# A nanobody against a bacterial Bro-N domain-containing protein

The site on this bacterial Bro-N domain-containing protein posed a problem of mixed chemistry. Its strands carried aromatic and aliphatic side chains, while acidic and basic groups lay among them and in the adjoining loops. A binder had to cover such a surface while paying for the water it displaced from each polar group.

Target sequence: MPNEKLYVEVIVRFDTGGNVIPKEIVWHDGRHFSIDRILDVRQAASLKAGGQGDRYTIRIGGQLRYLFFERSAERTGRTLGKWFITAA

Starting nanobody sequence: QVQLAETGGGLVQPGGARTLSCAASESLSSFDYMGWYRQAPGKPRELVAEIKSDGSTKYGDSLKGRFTISRDNAANTVNLQMNNLAPEDTALYYCNAGLKGPGLPDFYWGQGTQVTVSS

Computed backbone of the complex, before any changes:
Amino acid sequence: MPNEKLYVEVIVRFDTGGNVIPKEIVWHDGRHFSIDRILDVRQAASLKAGGQGDRYTIRIGGQLRYLFFERSAERTGRTLGKWFITAA
Amino acid sequence: QVQLAETGGGLVQPGGARTLSCAASESLSSFDYMGWYRQAPGKPRELVAEIKSDGSTKYGDSLKGRFTISRDNAANTVNLQMNNLAPEDTALYYCNAGLKGPGLPDFYWGQGTQVTVSS
């Protein structure tokens, strides 16, 4: 079955090397879930044609989850992309 | 495993009202939260309303108090009362629910029910 996305707010740190390091997922009810460790990052195809992004394998709340960054197609503006997790 | 079934969609005139219901395959007590999202053609899915197990609620920014979410434990449903409907409310409405548990919720979507507000 296709993965069904839920877009989430993510607090990130940019280090001096320009790496994006996601630190927290902010759930839509306001709860903050700290990312304990990033175990892997790899290029992931969007679930839809033409998309580009990265898949982060994270340890969060004692569990392993995938966190996806879906890059924006915009060439200007403030929007770099959107973060999502998938339904169970 | 978890299945969510939406009912109550259909055609409604502007200014009208409608109640959507979401029946869950497990007791409502299994869920940390339940709620409703909607998606109009060409637009991203957006939060409409959410109710947590403690009864607290949250609503999407654009709704201006016209929608109310509630639980019906006897019917095992979460309901969305929509009042003063307008064409911009036309969308596919999805039930969403997250299971209780440690860490980030395991969550589920329903199939969606169409609400169409005709002029």

No experiment lay behind this work: all structures and binding effects were computational predictions. Residues are numbered sequentially along each chain, without an antibody numbering scheme. Each trial introduced one or two mutations into the template, meaning the best design up to that point.

In the starting model, the nanobody's CDR3 loop lay across a largely nonpolar patch around the target's Trp27 and reached its C-terminus at Ala88. CDR1 and CDR2 met the target's stretch from Trp27 to Arg31, and framework residues touched its N-terminal region.

## Trial 1: isoleucine in place of Leu104

Leu104 in CDR3 packed against the target's Ile25, Trp27, Phe33, Arg65 and Ile85, and its backbone hydrogen-bonded to Arg65. Isoleucine at this position was predicted to favor binding, and the variant became the template.

Ile104 kept the hydrogen bond and most of the packing, exchanging the target's Ile85 for Ile60, while the binder's Pro105 lost touch with the target's Phe33. Moving the branch closer to the backbone probably improved the fit without sacrificing nonpolar bulk.

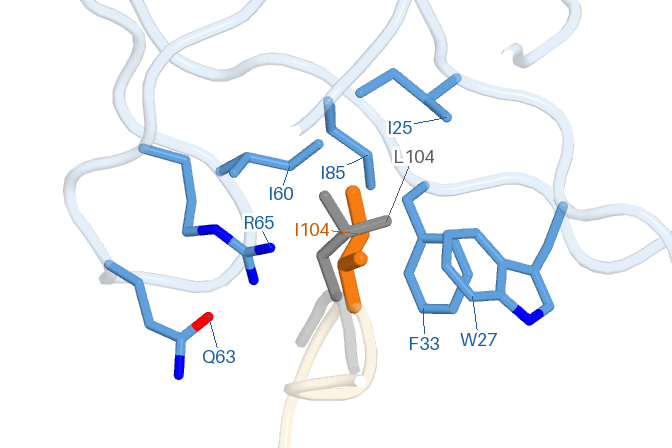
Isoleucine (orange) in place of Leu104 (gray), with target residues in blue, including Ile25, Trp27, Phe33, Ile60 and Arg65. In every panel, a dashed line is a polar contact in that particular model; the description keeps to bonds found in a majority of the models.

## Trial 2: proline in place of Asp32

Asp32 in CDR1 formed a salt bridge with the target's Arg31, although it also lay near the like-charged Asp29. With proline there, predicted affinity fell sharply.

No reliable bound arrangement emerged. Proline removed the charge and restricted the backbone, and either effect could have been responsible.

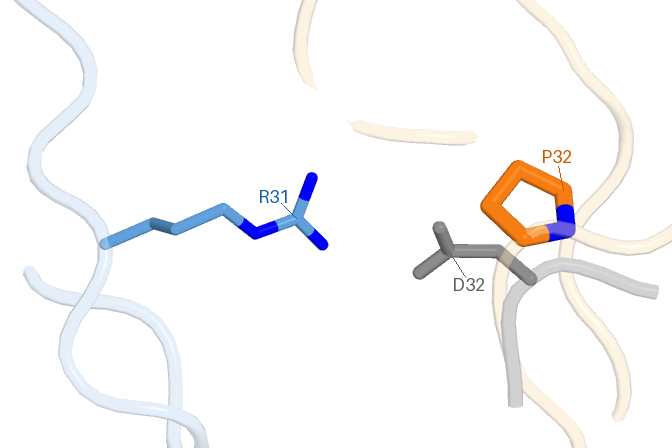
Proline in place of Asp32, with the target's Arg31.

## Trial 3: glycine in place of Asp106

Asp106 in CDR3 made a salt bridge with the target's Arg65. The glycine mutant showed greatly diminished binding in the calculation.

Gly106 only grazed the target's Ala88. The binder's Ile104 also stopped packing against Arg65, and its Tyr37 left the target's Leu6. The carboxylate may have held the arginine in position for its neighbors, and glycine may also have slackened the loop.

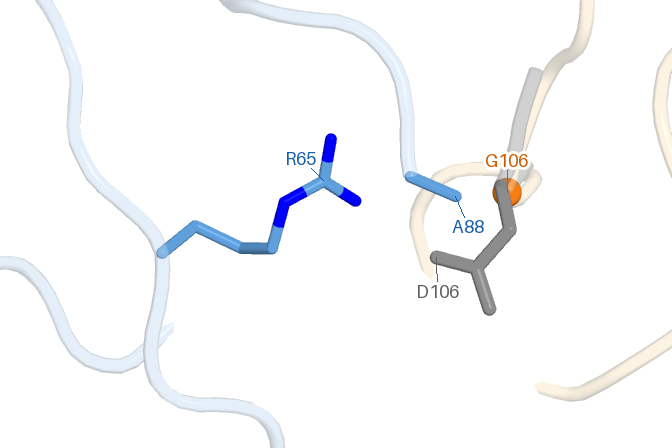
Glycine in place of Asp106, with the target's Arg65 and Ala88.

## Trial 4: phenylalanine in place of Tyr33, glutamate in place of Gly103

Tyr33 in CDR1 rested against the target's Trp27 and His28, while Gly103 in CDR3 brushed its Phe33 and Gln63. The modelled double mutant looked like a much worse binder than the template.

The new phenylalanine retained only Trp27, and the binder's Trp109 lost the target's Leu6. Glu103 lay against the target's Phe33 and Ile60, a potentially costly setting for a charge, but the two mutations could not be judged separately.

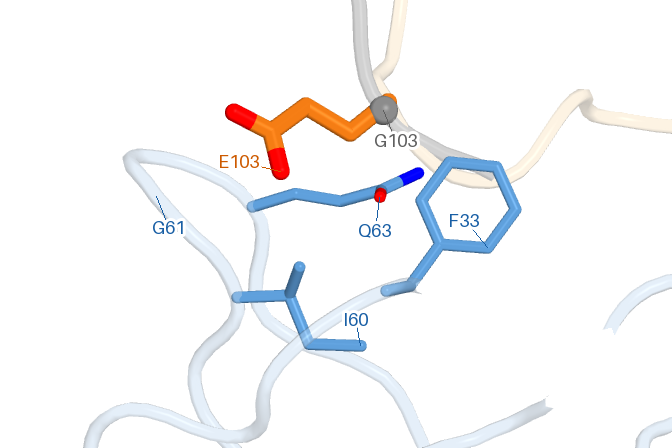
Glutamate in place of Gly103, with the target's Phe33, Ile60, Gly61 and Gln63.

## Trial 5: arginine in place of Phe107

Phe107 in CDR3 packed against the target's Leu6, Trp27, Ile85, Thr86 and Ala87, and made a backbone-to-backbone hydrogen bond with Ala88. The prediction found arginine here strongly unfavorable to binding.

The complex could not be modelled with confidence. These mostly nonpolar surroundings presumably offered a guanidinium group little compensation for its lost water.

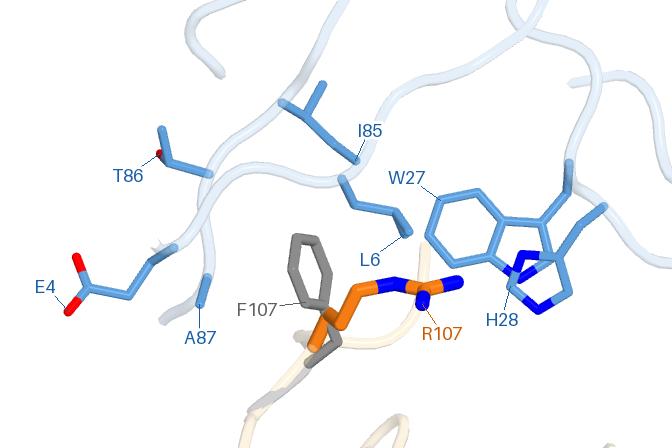
Arginine in place of Phe107, overlaid on the template's pose, with target residues including Leu6, Trp27 and Ile85.

## Trial 6: glutamate in place of Pro105

Pro105 in CDR3 leaned on the target's Trp27. Under the glutamate mutation, computed affinity dropped steeply.

The variant had no dependable pose. Proline probably both shaped the loop and offered the indole a nonpolar ring, services that a flexible, charged side chain would perform poorly.

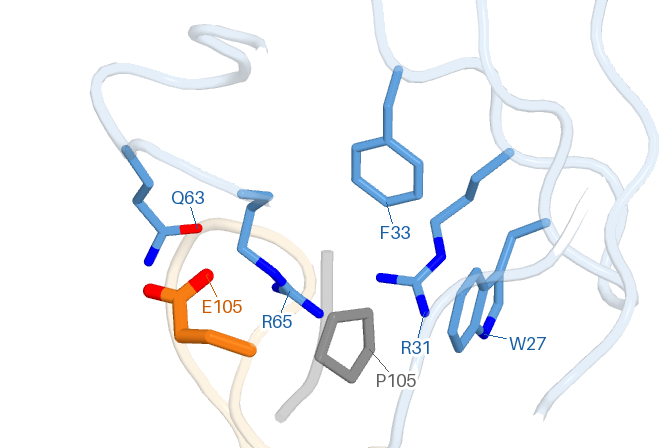
Glutamate in place of Pro105, overlaid on the template's pose, with target residues including Trp27, Phe33 and Arg65.

## Trial 7: tyrosine in place of Phe107

This mutation added a hydroxyl to the binder's ring that lay among the target's Leu6, Trp27 and Ile85 to Ala87. Predicted binding of the mutant was greatly diminished.

Tyr107 kept the same packing partners and hydrogen-bonded to the backbone of the target's Thr86 and Ala87, but the bond to Ala88 disappeared. The binder's Tyr37 and Ile104 lost their packing against Leu6 and Arg65, respectively, although Pro105 regained the target's Phe33. Accommodating the hydroxyl may have cost more than the new bonds repaid.

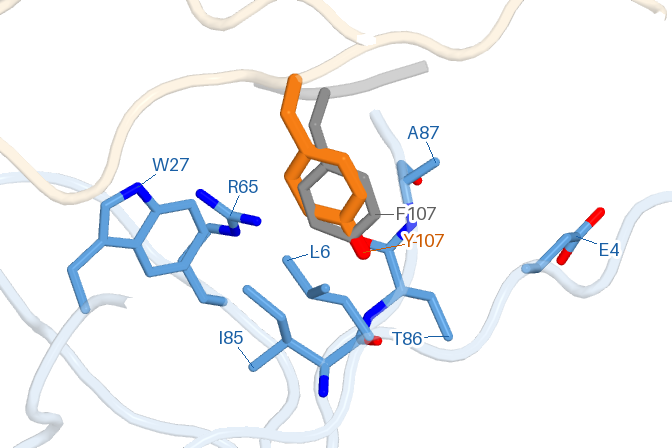
Tyrosine in place of Phe107, with target residues including Leu6, Trp27, Thr86 and Ala87.

## Trial 8: proline in place of Phe107

Phe107 engaged the target through both its ring, beside Leu6 and Trp27, and its backbone, at Ala88. The proline variant was predicted to bind far less well than the template.

Its placement on the target was uncertain. Proline has a short reach and no backbone NH, so it may have compromised both kinds of contact.

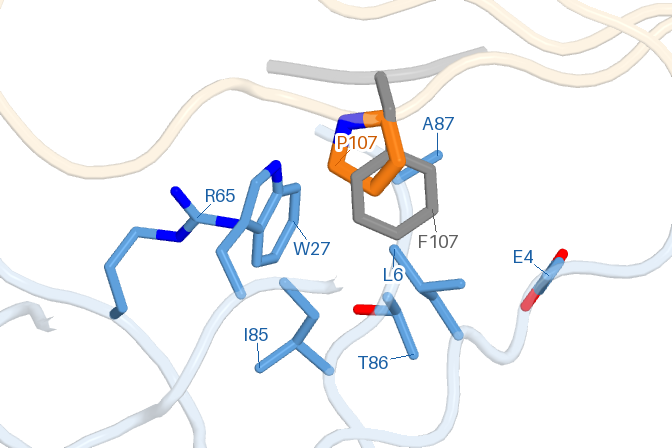
Proline in place of Phe107, with target residues including Leu6, Trp27, Ile85 and Ala87.

## Trial 9: threonine in place of Ile104

The binder's Ile104 sat among the target's Ile25, Trp27, Phe33, Ile60 and Arg65. In the model, threonine here appeared highly unfavorable to binding.

The nanobody adopted a different pose, in which Thr104 made only glancing contact with the target's Ile21 and Ile38. Threonine shares isoleucine's branching but is smaller and polar, suggesting that the original pose depended on nonpolar bulk here.

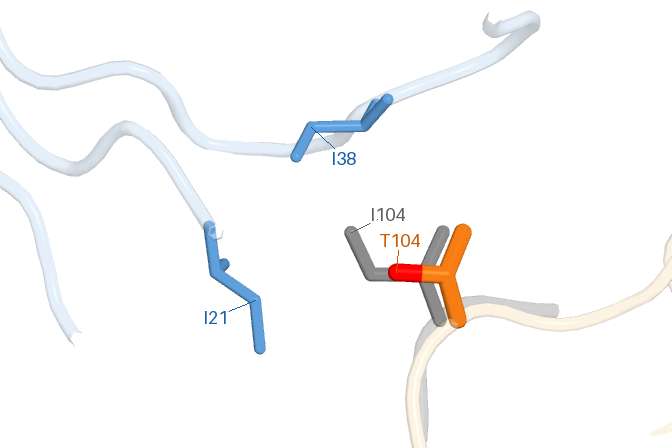
Threonine in place of Ile104, with the template superposed on the variant's pose and the target's Ile21 and Ile38 drawn.

## Trial 10: aspartate in place of Tyr108

Tyr108 in CDR3 packed against the target's terminal Ala88. With aspartate, the expected affinity moved far downward.

Asp108 found no lasting partner and the pose shifted, breaking the binder's Asp106 salt bridge to Arg65 and its Phe107 backbone bond to Ala88. The tyrosine may have braced this end of the loop, and an acid could also have been repelled by the target's terminal carboxylate.

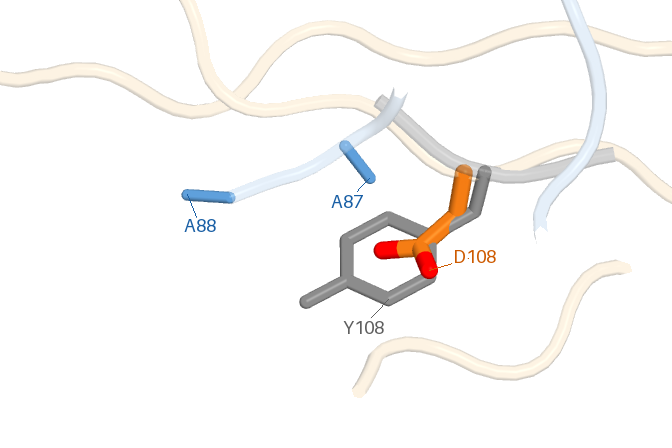
Aspartate in place of Tyr108, with the target's Ala87 and Ala88.

## Trial 11: valine in place of Glu50

Glu50 in CDR2 hydrogen-bonded to the target's His28 but lay close to its Asp29. The valine mutant showed enhanced predicted binding and became the template, carrying Ile104 with it.

Val50 packed against His28, which now hydrogen-bonded to the binder's Tyr37, as it had in the starting design. The binder's Lys58 settled against Asp29. Relief of repulsion between the two acids probably outweighed the lost glutamate hydrogen bond.

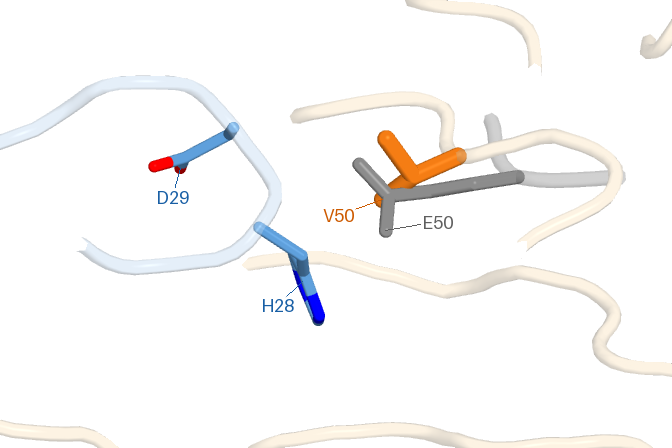
Valine in place of Glu50, with the target's His28 and Asp29.

## Trial 12: lysine in place of Asp32, valine in place of Ile104

The binder's Asp32 paired with the target's Arg31, and Ile104 occupied the patch around Trp27, in this template touching Ile85 as well. The double mutant looked like a worse binder in the prediction.

Lys32 set a positive charge against Arg31, and the shorter Val104 no longer reached the target's Ile25 or Ile85. Despite some gains elsewhere, the binder's Asp106 also lost its salt bridge. Either mutation could have accounted for the decline.

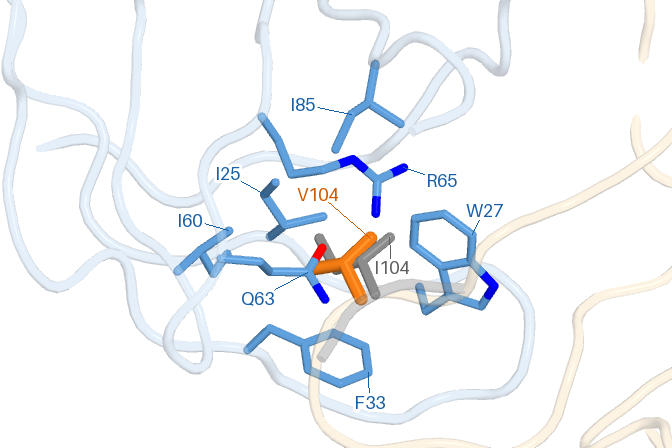
Valine in place of Ile104, with target residues including Ile25, Trp27, Phe33, Ile60 and Ile85.

## Trial 13: glutamine in place of Phe107

The binder's Phe107 still spanned the target's Leu6, Trp27 and Ile85 to Ala87. Glutamine in its place was computed to be very unfavorable to binding.

Gln107 preserved the backbone bond to Ala88 and added a hydrogen bond to the Thr86 backbone, but gave up Trp27 and Ile85. The binder's Trp109 lost a bond to the backbone of the target's Lys5. As with tyrosine, extra hydrogen bonding seemed a poor exchange for a well-fitted nonpolar ring.

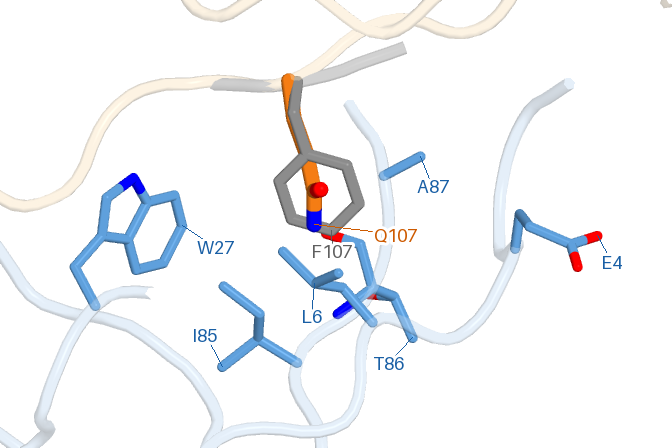
Glutamine in place of Phe107, with target residues including Leu6, Trp27, Ile85 and Thr86.

## Trial 14: arginine in place of Gly103, lysine in place of Tyr108

The binder's Gly103 lightly touched the target's Phe33 and Gly61, and Tyr108 covered Ala88. Under these two mutations, modelled affinity fell a long way.

Arg103 made no more contact than glycine had, and Lys108 had no steady partner. Other contacts were both gained and lost. The result was consistent with a need for the tyrosine's packing, although arginine may have contributed.

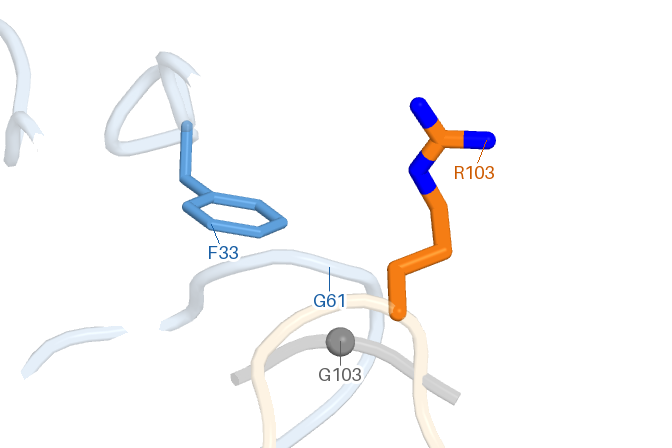
Arginine in place of Gly103, with the target's Phe33 and Gly61.

## Trial 15: lysine in place of Tyr33

The binder's Tyr33 lay against the target's Trp27 and His28. The lysine mutant's predicted binding was severely diminished.

No trustworthy complex was obtained. A charged, flexible side chain may have been a poor cover for Trp27, even with the target's acidic Asp29 nearby.

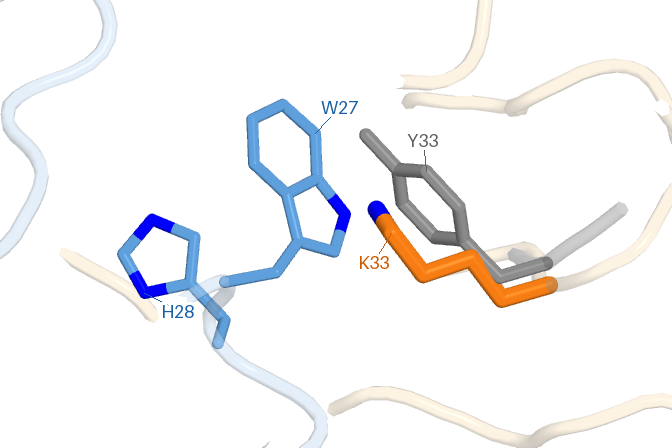
Lysine in place of Tyr33, with the target's Trp27 and His28.

## Trial 16: isoleucine in place of Tyr33, serine in place of Gly103

The binder's Tyr33 contacted the target's Trp27 and His28, while Gly103 only skimmed its Phe33 and Gly61. This variant looked like a better binder in the model and became the template.

Ile33 packed against Trp27 and Asp29. Ser103 hydrogen-bonded to the backbone of the target's Ile60 and nestled against Gly61 and Gln63. The binder's Tyr37, Val50 and Pro102 gained packing, while its Lys58 lost a bond to the His28 backbone. A small hydroxyl plausibly suited this edge of the site, but neither mutation was tested alone.

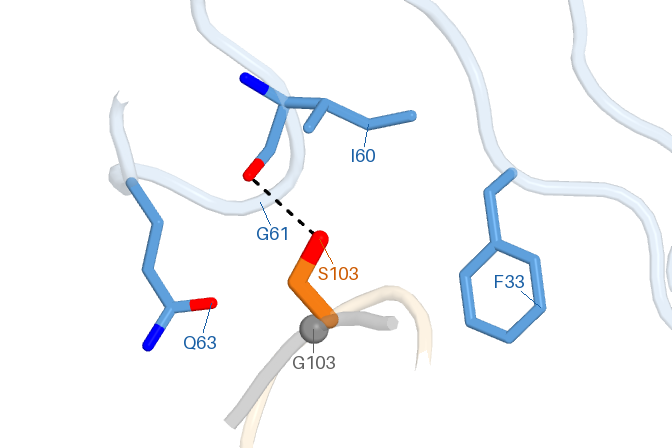
Serine in place of Gly103, with the target's Phe33, Ile60, Gly61 and Gln63.

## Trial 17: threonine in place of Val50, leucine in place of Pro102

The binder's Val50 packed against the target's His28 and Asp29, and Pro102 in CDR3 against its Gln63. Together, the mutations were predicted to be strongly unfavorable to binding.

The pose could not be established, so contacts offered no explanation. Added polarity at position 50 and lost rigidity at position 102 were both possible causes.

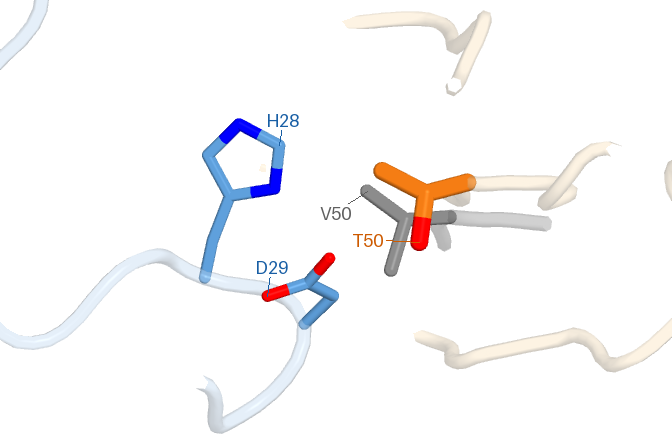
Threonine in place of Val50, with the target's His28 and Asp29.

## What the target asked of a binder

The best design came from trial 16 and carried Ile33, Val50, Ser103 and Ile104. Its interface was modelled with confidence, and it was predicted to bind far better than the starting nanobody.

Final sequence: QVQLAETGGGLVQPGGARTLSCAASESLSSFDIMGWYRQAPGKPRELVAVIKSDGSTKYGDSLKGRFTISRDNAANTVNLQMNNLAPEDTALYYCNAGLKGPSIPDFYWGQGTQVTVSS

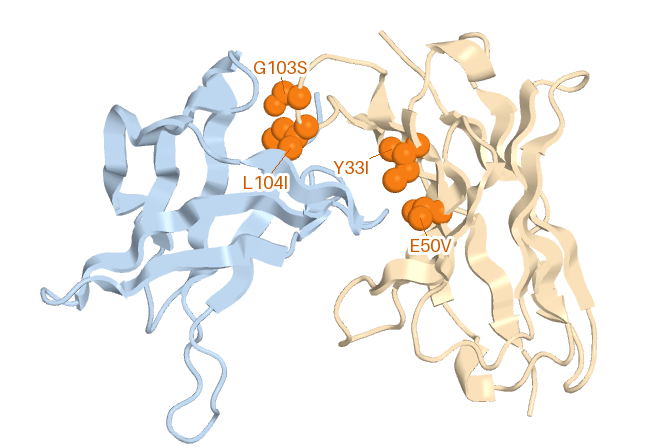
The final complex, with the target in pale blue, the binder in pale orange and side chains that differ from the start as orange spheres.

The predictions favored an interface carried by CDR3, with isoleucine at 104 and phenylalanine at 107 covering the target's nonpolar patch around Trp27, proline at 105 between them, and tyrosine at 108 against Ala88. Around this core, they favored aspartates at binder positions 32 and 106, facing the target's Arg31 and Arg65, and neutral valine at 50 beside His28 and Asp29. Isoleucine at 33 and a small hydrogen-bonding serine at 103 were favored as a pair.

The predictions argued against polar side chains at binder positions 104 and 107, even where these added hydrogen bonds, against proline at 32 or 107, and against losing either salt bridge. They also disfavored an acid at 50, and every variant with a charge at 33, 103, 105 or 108 fared poorly, although position 103 was never changed alone.